Engineer: How does a nanobody grip a site where greasy helix and strand side chains lie beside charged ones? The target is a DUF3303 domain-containing protein from the TACK group.

Target: MGSSPTRPIRGMFNKSLDGIWEGVMMPTYVYIVFYKLKYMTEEEEEKARKQWTEIIEKWPAKVRLLGVFDHAWGTNYNGFLMLESDSMDAFAEFWKWFRDQIRWYITDTYTIISLRR

Starting nanobody: EVQLVESGGGLVQPGGSLRLSCAASGFNLYGFLYIGWVRRAPGKGEELVARLSALNGRTSYADSVKGRFTISADISKNTAYLQMNSLRVEDTAVYYCARGYDYPGGSRDYFDYWGQGTLVTVSS

Predicted starting complex, target first:
């Protein structure tokens, strides 16, 4: 029984006390973030490398990086990220923070949002 | 603060075995992080001998050690291991544990934090 205002999207089917039911499920959202990269010099590659050391140090616990994938053949994108969170709000907060830091070389993104079964 | 501390080095005869440990602190093994073992022999450059992805357990090995060395991790102890079997004199080196990660546009062989190393000597 959830006291939180978070509403379940999928798998909501519980019953509760006295023949009246209230069910709560905590969905996990999965994000597939396709990206394009600018063409980078060796100096810019070093800049990105140093920047990512700081990004990893400050990475928020509420958003989990599942993988970084080279190539997205069949699309116009250079690759994609897979991420997950238990709240879309957590992802939105993360995305504002993350995008501002990397937009100098990750020039275009397209995000597909799904639910983990 | 990120730290990696290697242990388990020592003197061993050819054909022997050793297990190196790499205790991590200041971060948890997770997601896109990987642990590498890099060795430096006298008069030679650095060689990445083994790599383990924390996410999916995938491993890779240098040709010089395939079939003899095995990298593993115990997530509950935040520790990585290198099991070295059938040791040869040419395996003599200082062995370093190092942390790496993949990122968009990044190099697979970049390591941002290194341990202080543990000496392995293979000699009769």
């Amino acid at each position: 029984m959830g006291s939180s205002p978070t509403r379940p999207i999928r798998g909501m089917f519980n019953k509760s006390l006295d023949g009246i039911w209230e069910g709560v499920m905590m969905p996990t959202y999965v994000y597939i973030v396709f990206y394009k990269l600018k063409y980078m010099t060796e100096e810019e590659e070093e800049k990105a490398r140093k920047q990512w050391t700081e990004i990893i140090e400050k990475w928020p616990a509420k958003v989990r990086l599942l993988g970084v994938f080279d190539h997205a053949w069949g699309t116009n994108y250079n690759g994609f990220l897979m991420l997950e969170s238990d709240s879309m709000d957590a992802f939105a907060e993360f995305w504002k923070w993350f995008r501002d830091q990397i937009r100098w070389y990750i020039t275009d993104t397209y995000t597909i949002i799904s639910l983990r079964r | 603060e990120v730290q990696l501390v290697e242990s388990g080095g020592g003197l061993v005869q050819p054909g022997g075995s050793l297990r190196l440990s790499c205790a991590a602190s200041g971060f948890n093994l997770y997601g896109f992080l990987y642990i590498g073992w890099v060795r430096r022999a006298p008069g030679k450059g650095e060689e990445l001998v083994a790599r383990l992805s924390a996410l999916n357990g995938r491993t890779s090995y240098a040709d010089s050690v395939k079939g003899r060395f095995t990298i593993s991790a115990d997530i509950s102890k935040n520790t990585a291991y290198l099991q070295m079997n059938s040791l040869r004199v040419e395996d003599t080196a200082v062995y370093y544990c190092a942390r790496g990660y993949d990122y968009p546009g990044g190099s697979r062989d970049y390591f941002d934090y290194w341990g202080q190393g543990t000496l392995v000597t293979v000699s009769s």

Analyst: It has to cover nonpolar surface without stranding polar groups away from water. Every structure and binding outcome here is a computed prediction, not a measurement. All swaps are in the binder, and numbering runs sequentially along each chain, with no antibody scheme.

Engineer: Would Leu33Phe in CDR1 improve our hit?

Analyst: Yes, a predicted improvement, so it becomes the working design. Leucine has no steady contact, whereas the larger ring reaches target Ile56. Binder Tyr101 gives up packing with target Trp52 and a hydrogen bond to target Thr53.

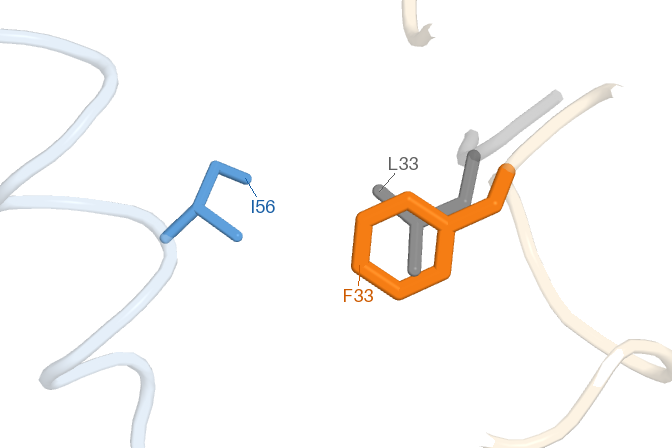
Leu33Phe beside target Ile56, with the old side chain gray, the new one orange and target residues blue. Here and below, any dashes link polar atoms that lie close in one sampled model; a bond that most other predictions lack is treated as absent in the text.

Engineer: How's binding affected by Leu55Gln in CDR2?

Analyst: Very negatively, the prediction says, so leucine stays. It rests against target Leu66, a nonpolar contact that an amide probably suits poorly. The candidate has no reliable pose.

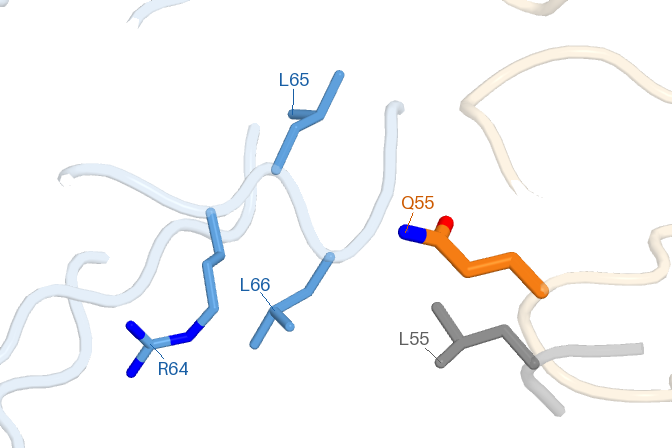
Leu55Gln with target Arg64, Leu65 and Leu66.

Engineer: True or false: with Tyr103Phe in CDR3, the candidate binds less well than the working design.

Analyst: False; it's predicted to bind better, and we keep it. The ring retains target Ala48, Arg49 and Trp52 and adds Tyr105, perhaps fitting better without its hydroxyl. Binder Phe32 gains target Trp59, and binder Phe33 gains target Thr53 and Glu57, though binder Pro104 loses target Leu81 and a backbone hydrogen bond to target Tyr105.

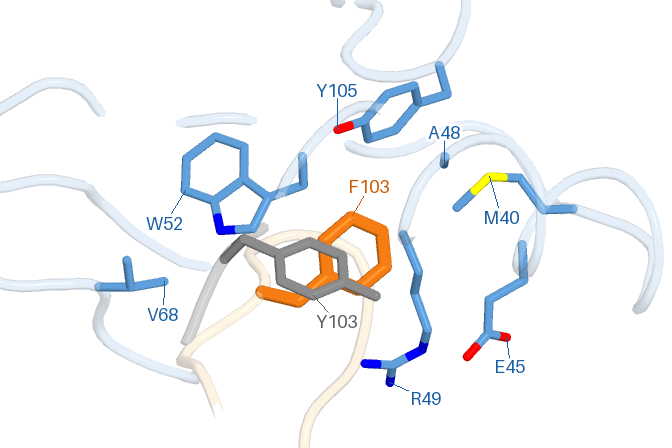
Tyr103Phe among target Ala48, Arg49, Trp52 and Tyr105.

Engineer: I only have budget for improvements. Does Pro104Leu in CDR3 qualify?

Analyst: It doesn't; predicted binding falls sharply. Proline nestles among target Tyr35, Trp52, Val68 and Ile106, while leucine yields no dependable pose. Proline's compact ring may both fit there and shape the loop.

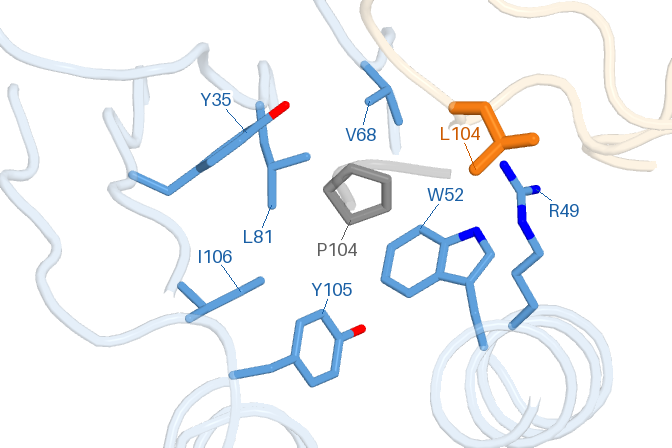
Pro104Leu laid onto the earlier pose, near target Tyr35, Trp52, Val68 and Ile106.

Engineer: Would Asp102Tyr in CDR3 improve on the working design?

Analyst: No, a large predicted setback. Tyrosine still touches target Val68 but loses the backbone hydrogen bond to target Trp52. Binder Phe33 loses target Thr53 and Glu57, and binder Arg99 loses its salt bridge to that glutamate. The added bulk may unsettle both loops.

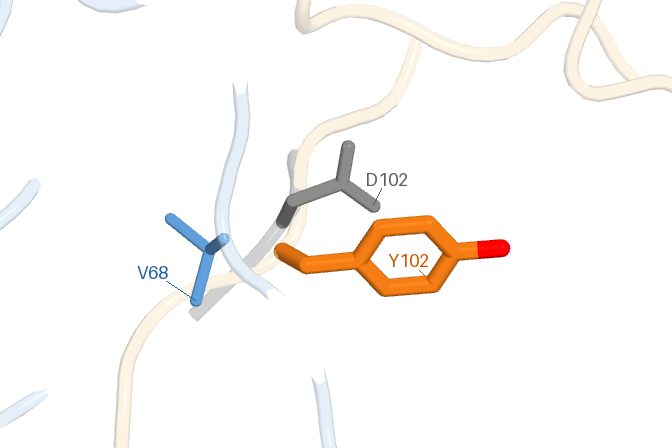
Asp102Tyr beside target Val68.

Engineer: How's binding affected by Phe32Tyr in CDR1?

Analyst: Very positively, as modelled, and the swap carries forward. The ring keeps target Ile56, Trp59 and Leu65, and the new hydroxyl hydrogen-bonds to that leucine's backbone, plausibly anchoring the loop. Binder Gly105 also gains a backbone hydrogen bond to target Tyr35.

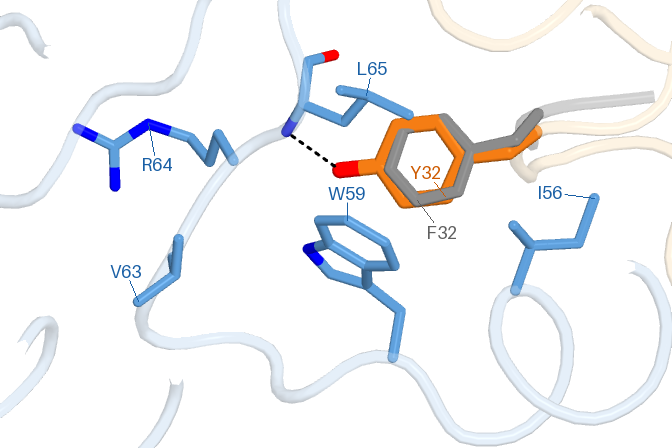
Phe32Tyr with target Ile56, Trp59 and Leu65.

Engineer: True or false: Asp112Leu in CDR3 weakens binding.

Analyst: True, it's predicted to bind far less well, so aspartate stays. That residue only grazes target Thr53, yet the candidate can't be placed with confidence. The contacts don't explain the loss.

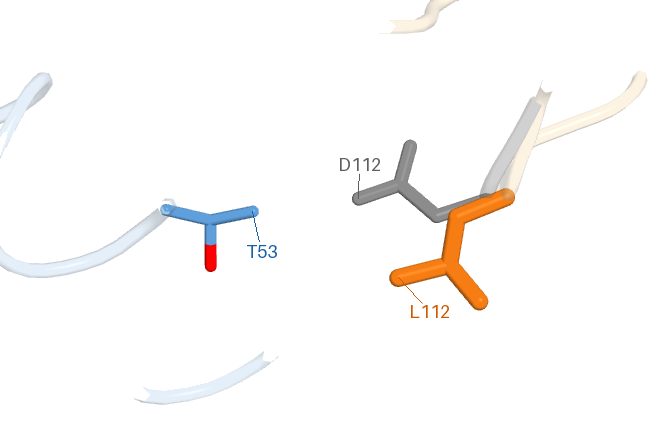
Asp112Leu laid onto the earlier pose, near target Thr53.

Engineer: With binder Tyr32 now in place, does Pro104Leu qualify for my budget?

Analyst: It doesn't; computed binding again drops steeply. No trustworthy pose replaces proline's fit against target Tyr35, Trp52, Val68 and Ile106. The CDR1 gain apparently can't compensate.

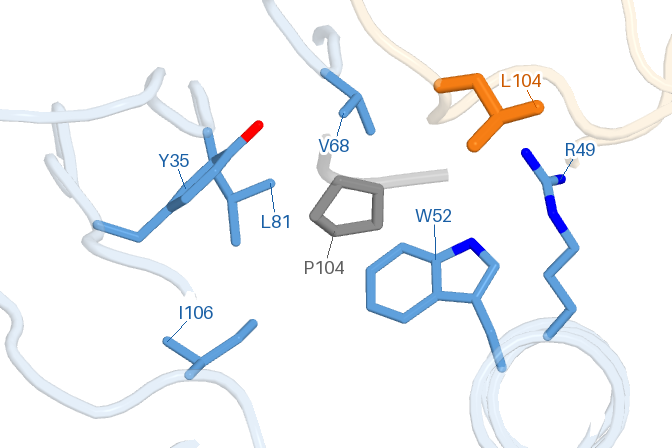
Pro104Leu overlaid on the earlier pose, among target Tyr35, Trp52, Val68 and Ile106.

Engineer: Would moving to Tyr110Gly in CDR3 improve our hit?

Analyst: No, a major setback in the prediction. Tyrosine lies against target Arg49, and the glycine candidate has no convincing pose. Glycine removes that packing surface and may also loosen the loop.

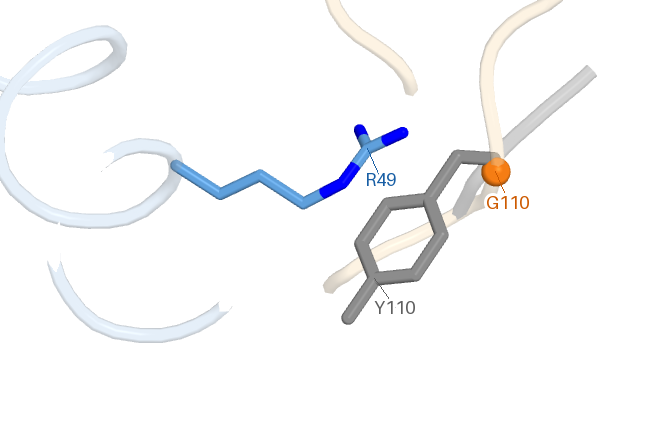
Tyr110Gly laid onto the earlier pose, beside target Arg49.

Engineer: How's binding affected by Asp102Phe?

Analyst: Negatively, by prediction, so aspartate remains. Phenylalanine keeps the target Val68 contact and the backbone hydrogen bond to target Trp52. Neighbouring contacts rearrange: binder Pro104 loses target Ile106 and takes over from binder Gly105 in bonding to target Tyr35. New contacts with target Arg49 and Asp70 don't compensate. As with tyrosine, a ring here may disturb the loop.

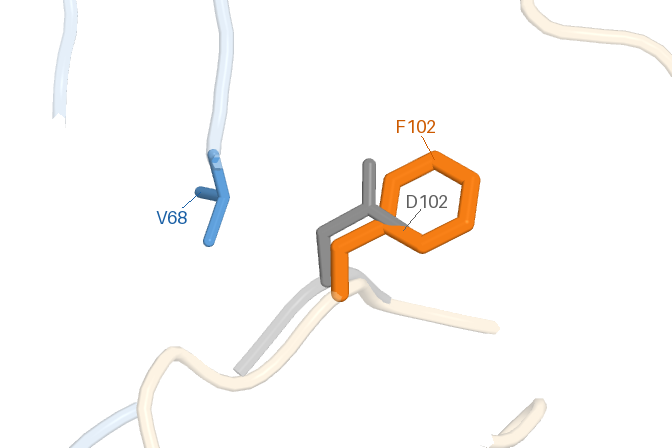
Asp102Phe beside target Val68.

Engineer: True or false: Pro104Ile binds less well than the working design.

Analyst: True, far less well as modelled. The pose shifts, with isoleucine keeping target Tyr35 and Trp52 but trading Val68 and Ile106 for Leu81 and Tyr105. It gains a backbone hydrogen bond to target Tyr35 as binder Gly105 loses its own. Being nonpolar seems insufficient here.

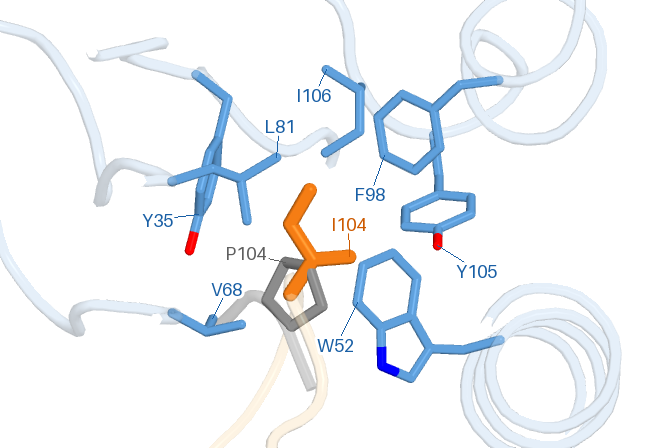
Pro104Ile among target Tyr35, Trp52, Leu81 and Tyr105.

Engineer: Does Pro104Asn earn a place in the budget?

Analyst: It doesn't; expected binding goes far down. The binder adopts a different pose, with asparagine hydrogen-bonding to target Asp108 and the backbones of target Thr109 and Thr111. A flexible, polar residue probably suits proline's hydrophobic niche poorly.

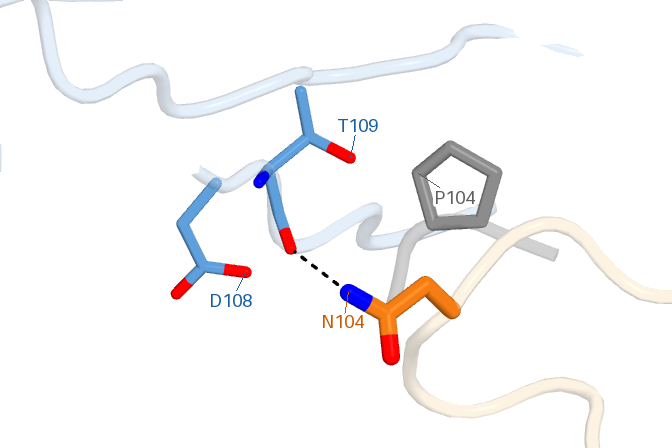
Pro104Asn near target Asp108 and Thr109, with the old binder laid onto the new pose.

Engineer: Would going back with Phe33Leu be an improvement?

Analyst: No, a large computed setback. Phenylalanine spans target Thr53, Ile56 and Glu57, whereas leucine leaves the pose uncertain. The smaller side chain likely can't cover that stretch of helix.

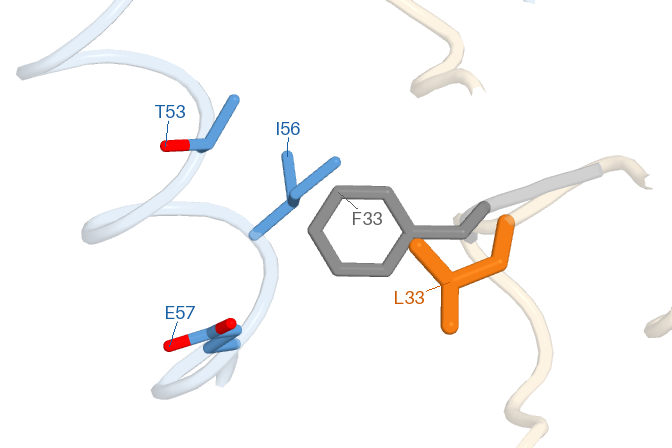
Phe33Leu laid onto the earlier pose, with target Thr53, Ile56 and Glu57.

Engineer: What does Tyr32Ala do to binding?

Analyst: It's predicted to hurt badly. Alanine keeps only target Ile56, losing Trp59, Leu65 and the backbone hydrogen bond, presumably for lack of reach. Binder Pro104 also loses target Ile106, and binder Gly105 its bond to target Tyr35.

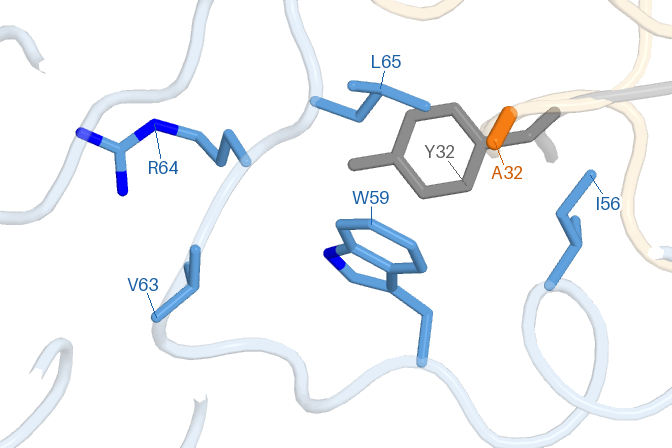
Tyr32Ala with target Ile56, Trp59 and Leu65.

Engineer: True or false: Tyr32Thr falls short of the working design.

Analyst: True, predicted binding is much weaker. Threonine touches target Ile56 and Leu65 but misses Trp59 and the bond to Leu65's backbone, so its hydroxyl seems to sit on too short a stalk. Binder Ser107 gains a backbone hydrogen bond to target Arg49, while binder Gly105 loses its bond to target Tyr35.

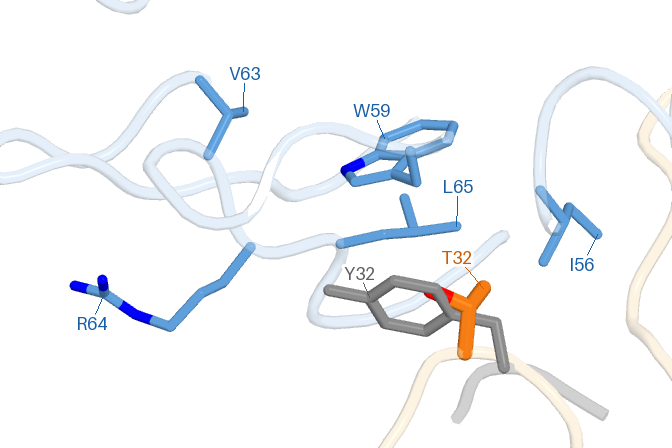
Tyr32Thr with target Ile56, Trp59 and Leu65.

Engineer: Does the reversal Phe103Tyr qualify for the budget?

Analyst: It doesn't; modelled binding falls a long way. Tyrosine holds target Arg49 and Trp52 but loses Ala48 and Tyr105, again suggesting that a hydroxyl fits poorly here.

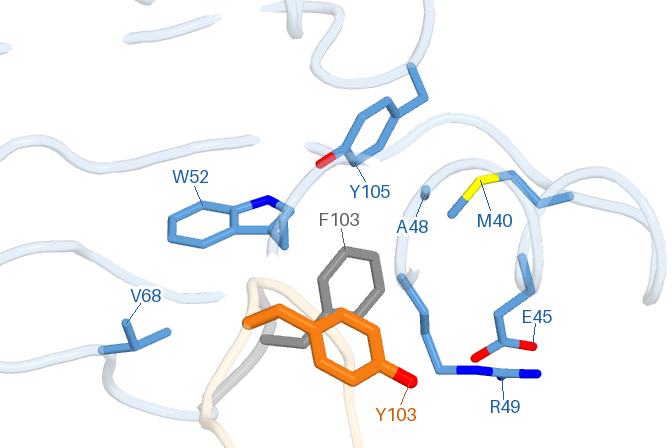
Phe103Tyr among target Ala48, Arg49, Trp52 and Tyr105.

Engineer: Would Tyr110Thr improve our hit?

Analyst: No, a large predicted setback. Threonine still meets target Arg49, but the pose shifts. Binder Tyr32 gains target Gly67 while losing Trp59 and the hydrogen bond to Leu65. Target Thr53 gains hydrogen bonds from binder Tyr101 but loses binder Phe33. Taken with the glycine result, this suggests the ring helps orient the binder.

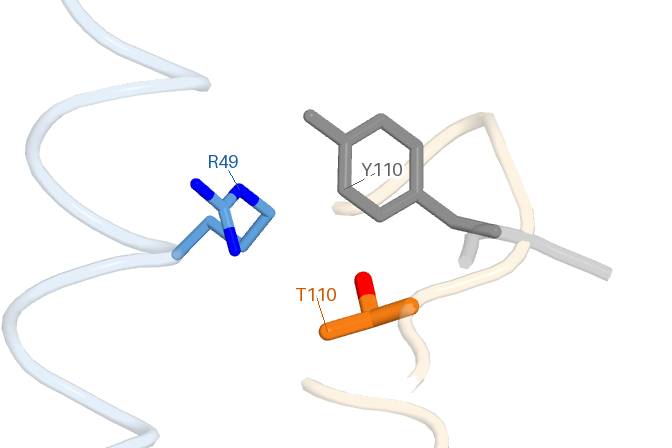
Tyr110Thr beside target Arg49.

Engineer: Which design comes out best overall?

Analyst: Phe32Tyr + Leu33Phe + Tyr103Phe, which has a confidently modelled interface and is predicted to bind far better than the start.

Final nanobody: EVQLVESGGGLVQPGGSLRLSCAASGFNLYGYFYIGWVRRAPGKGEELVARLSALNGRTSYADSVKGRFTISADISKNTAYLQMNSLRVEDTAVYYCARGYDFPGGSRDYFDYWGQGTLVTVSS

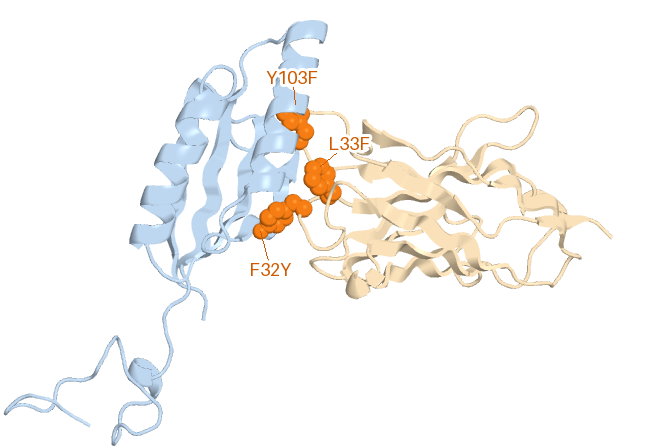
The final complex, with the target pale blue, the binder pale orange and Phe32Tyr + Leu33Phe + Tyr103Phe as orange spheres.

Engineer: So what does this target want from a binder?

Analyst: The predictions favor aromatic rings matched to their surroundings. In CDR1, Tyr32 covers target Ile56, Trp59 and Leu65 while its hydroxyl finds a backbone partner, and binder Phe33 lies along the helix. In CDR3, they favor hydroxyl-free Phe103 against target Ala48, Arg49, Trp52 and Tyr105, proline at binder position 104 beside target Tyr35 and Trp52, and binder Tyr110 against target Arg49. Binder Tyr101 adds packing, Gly105 a backbone hydrogen bond, and Arg99 a salt bridge to target Glu57.

They also favor keeping binder Leu55, Asp102 and Asp112. On the binder, they argue against shrinking the rings at 32, 33 or 110, putting a ring at 102, or replacing Pro104, even with another hydrophobic residue.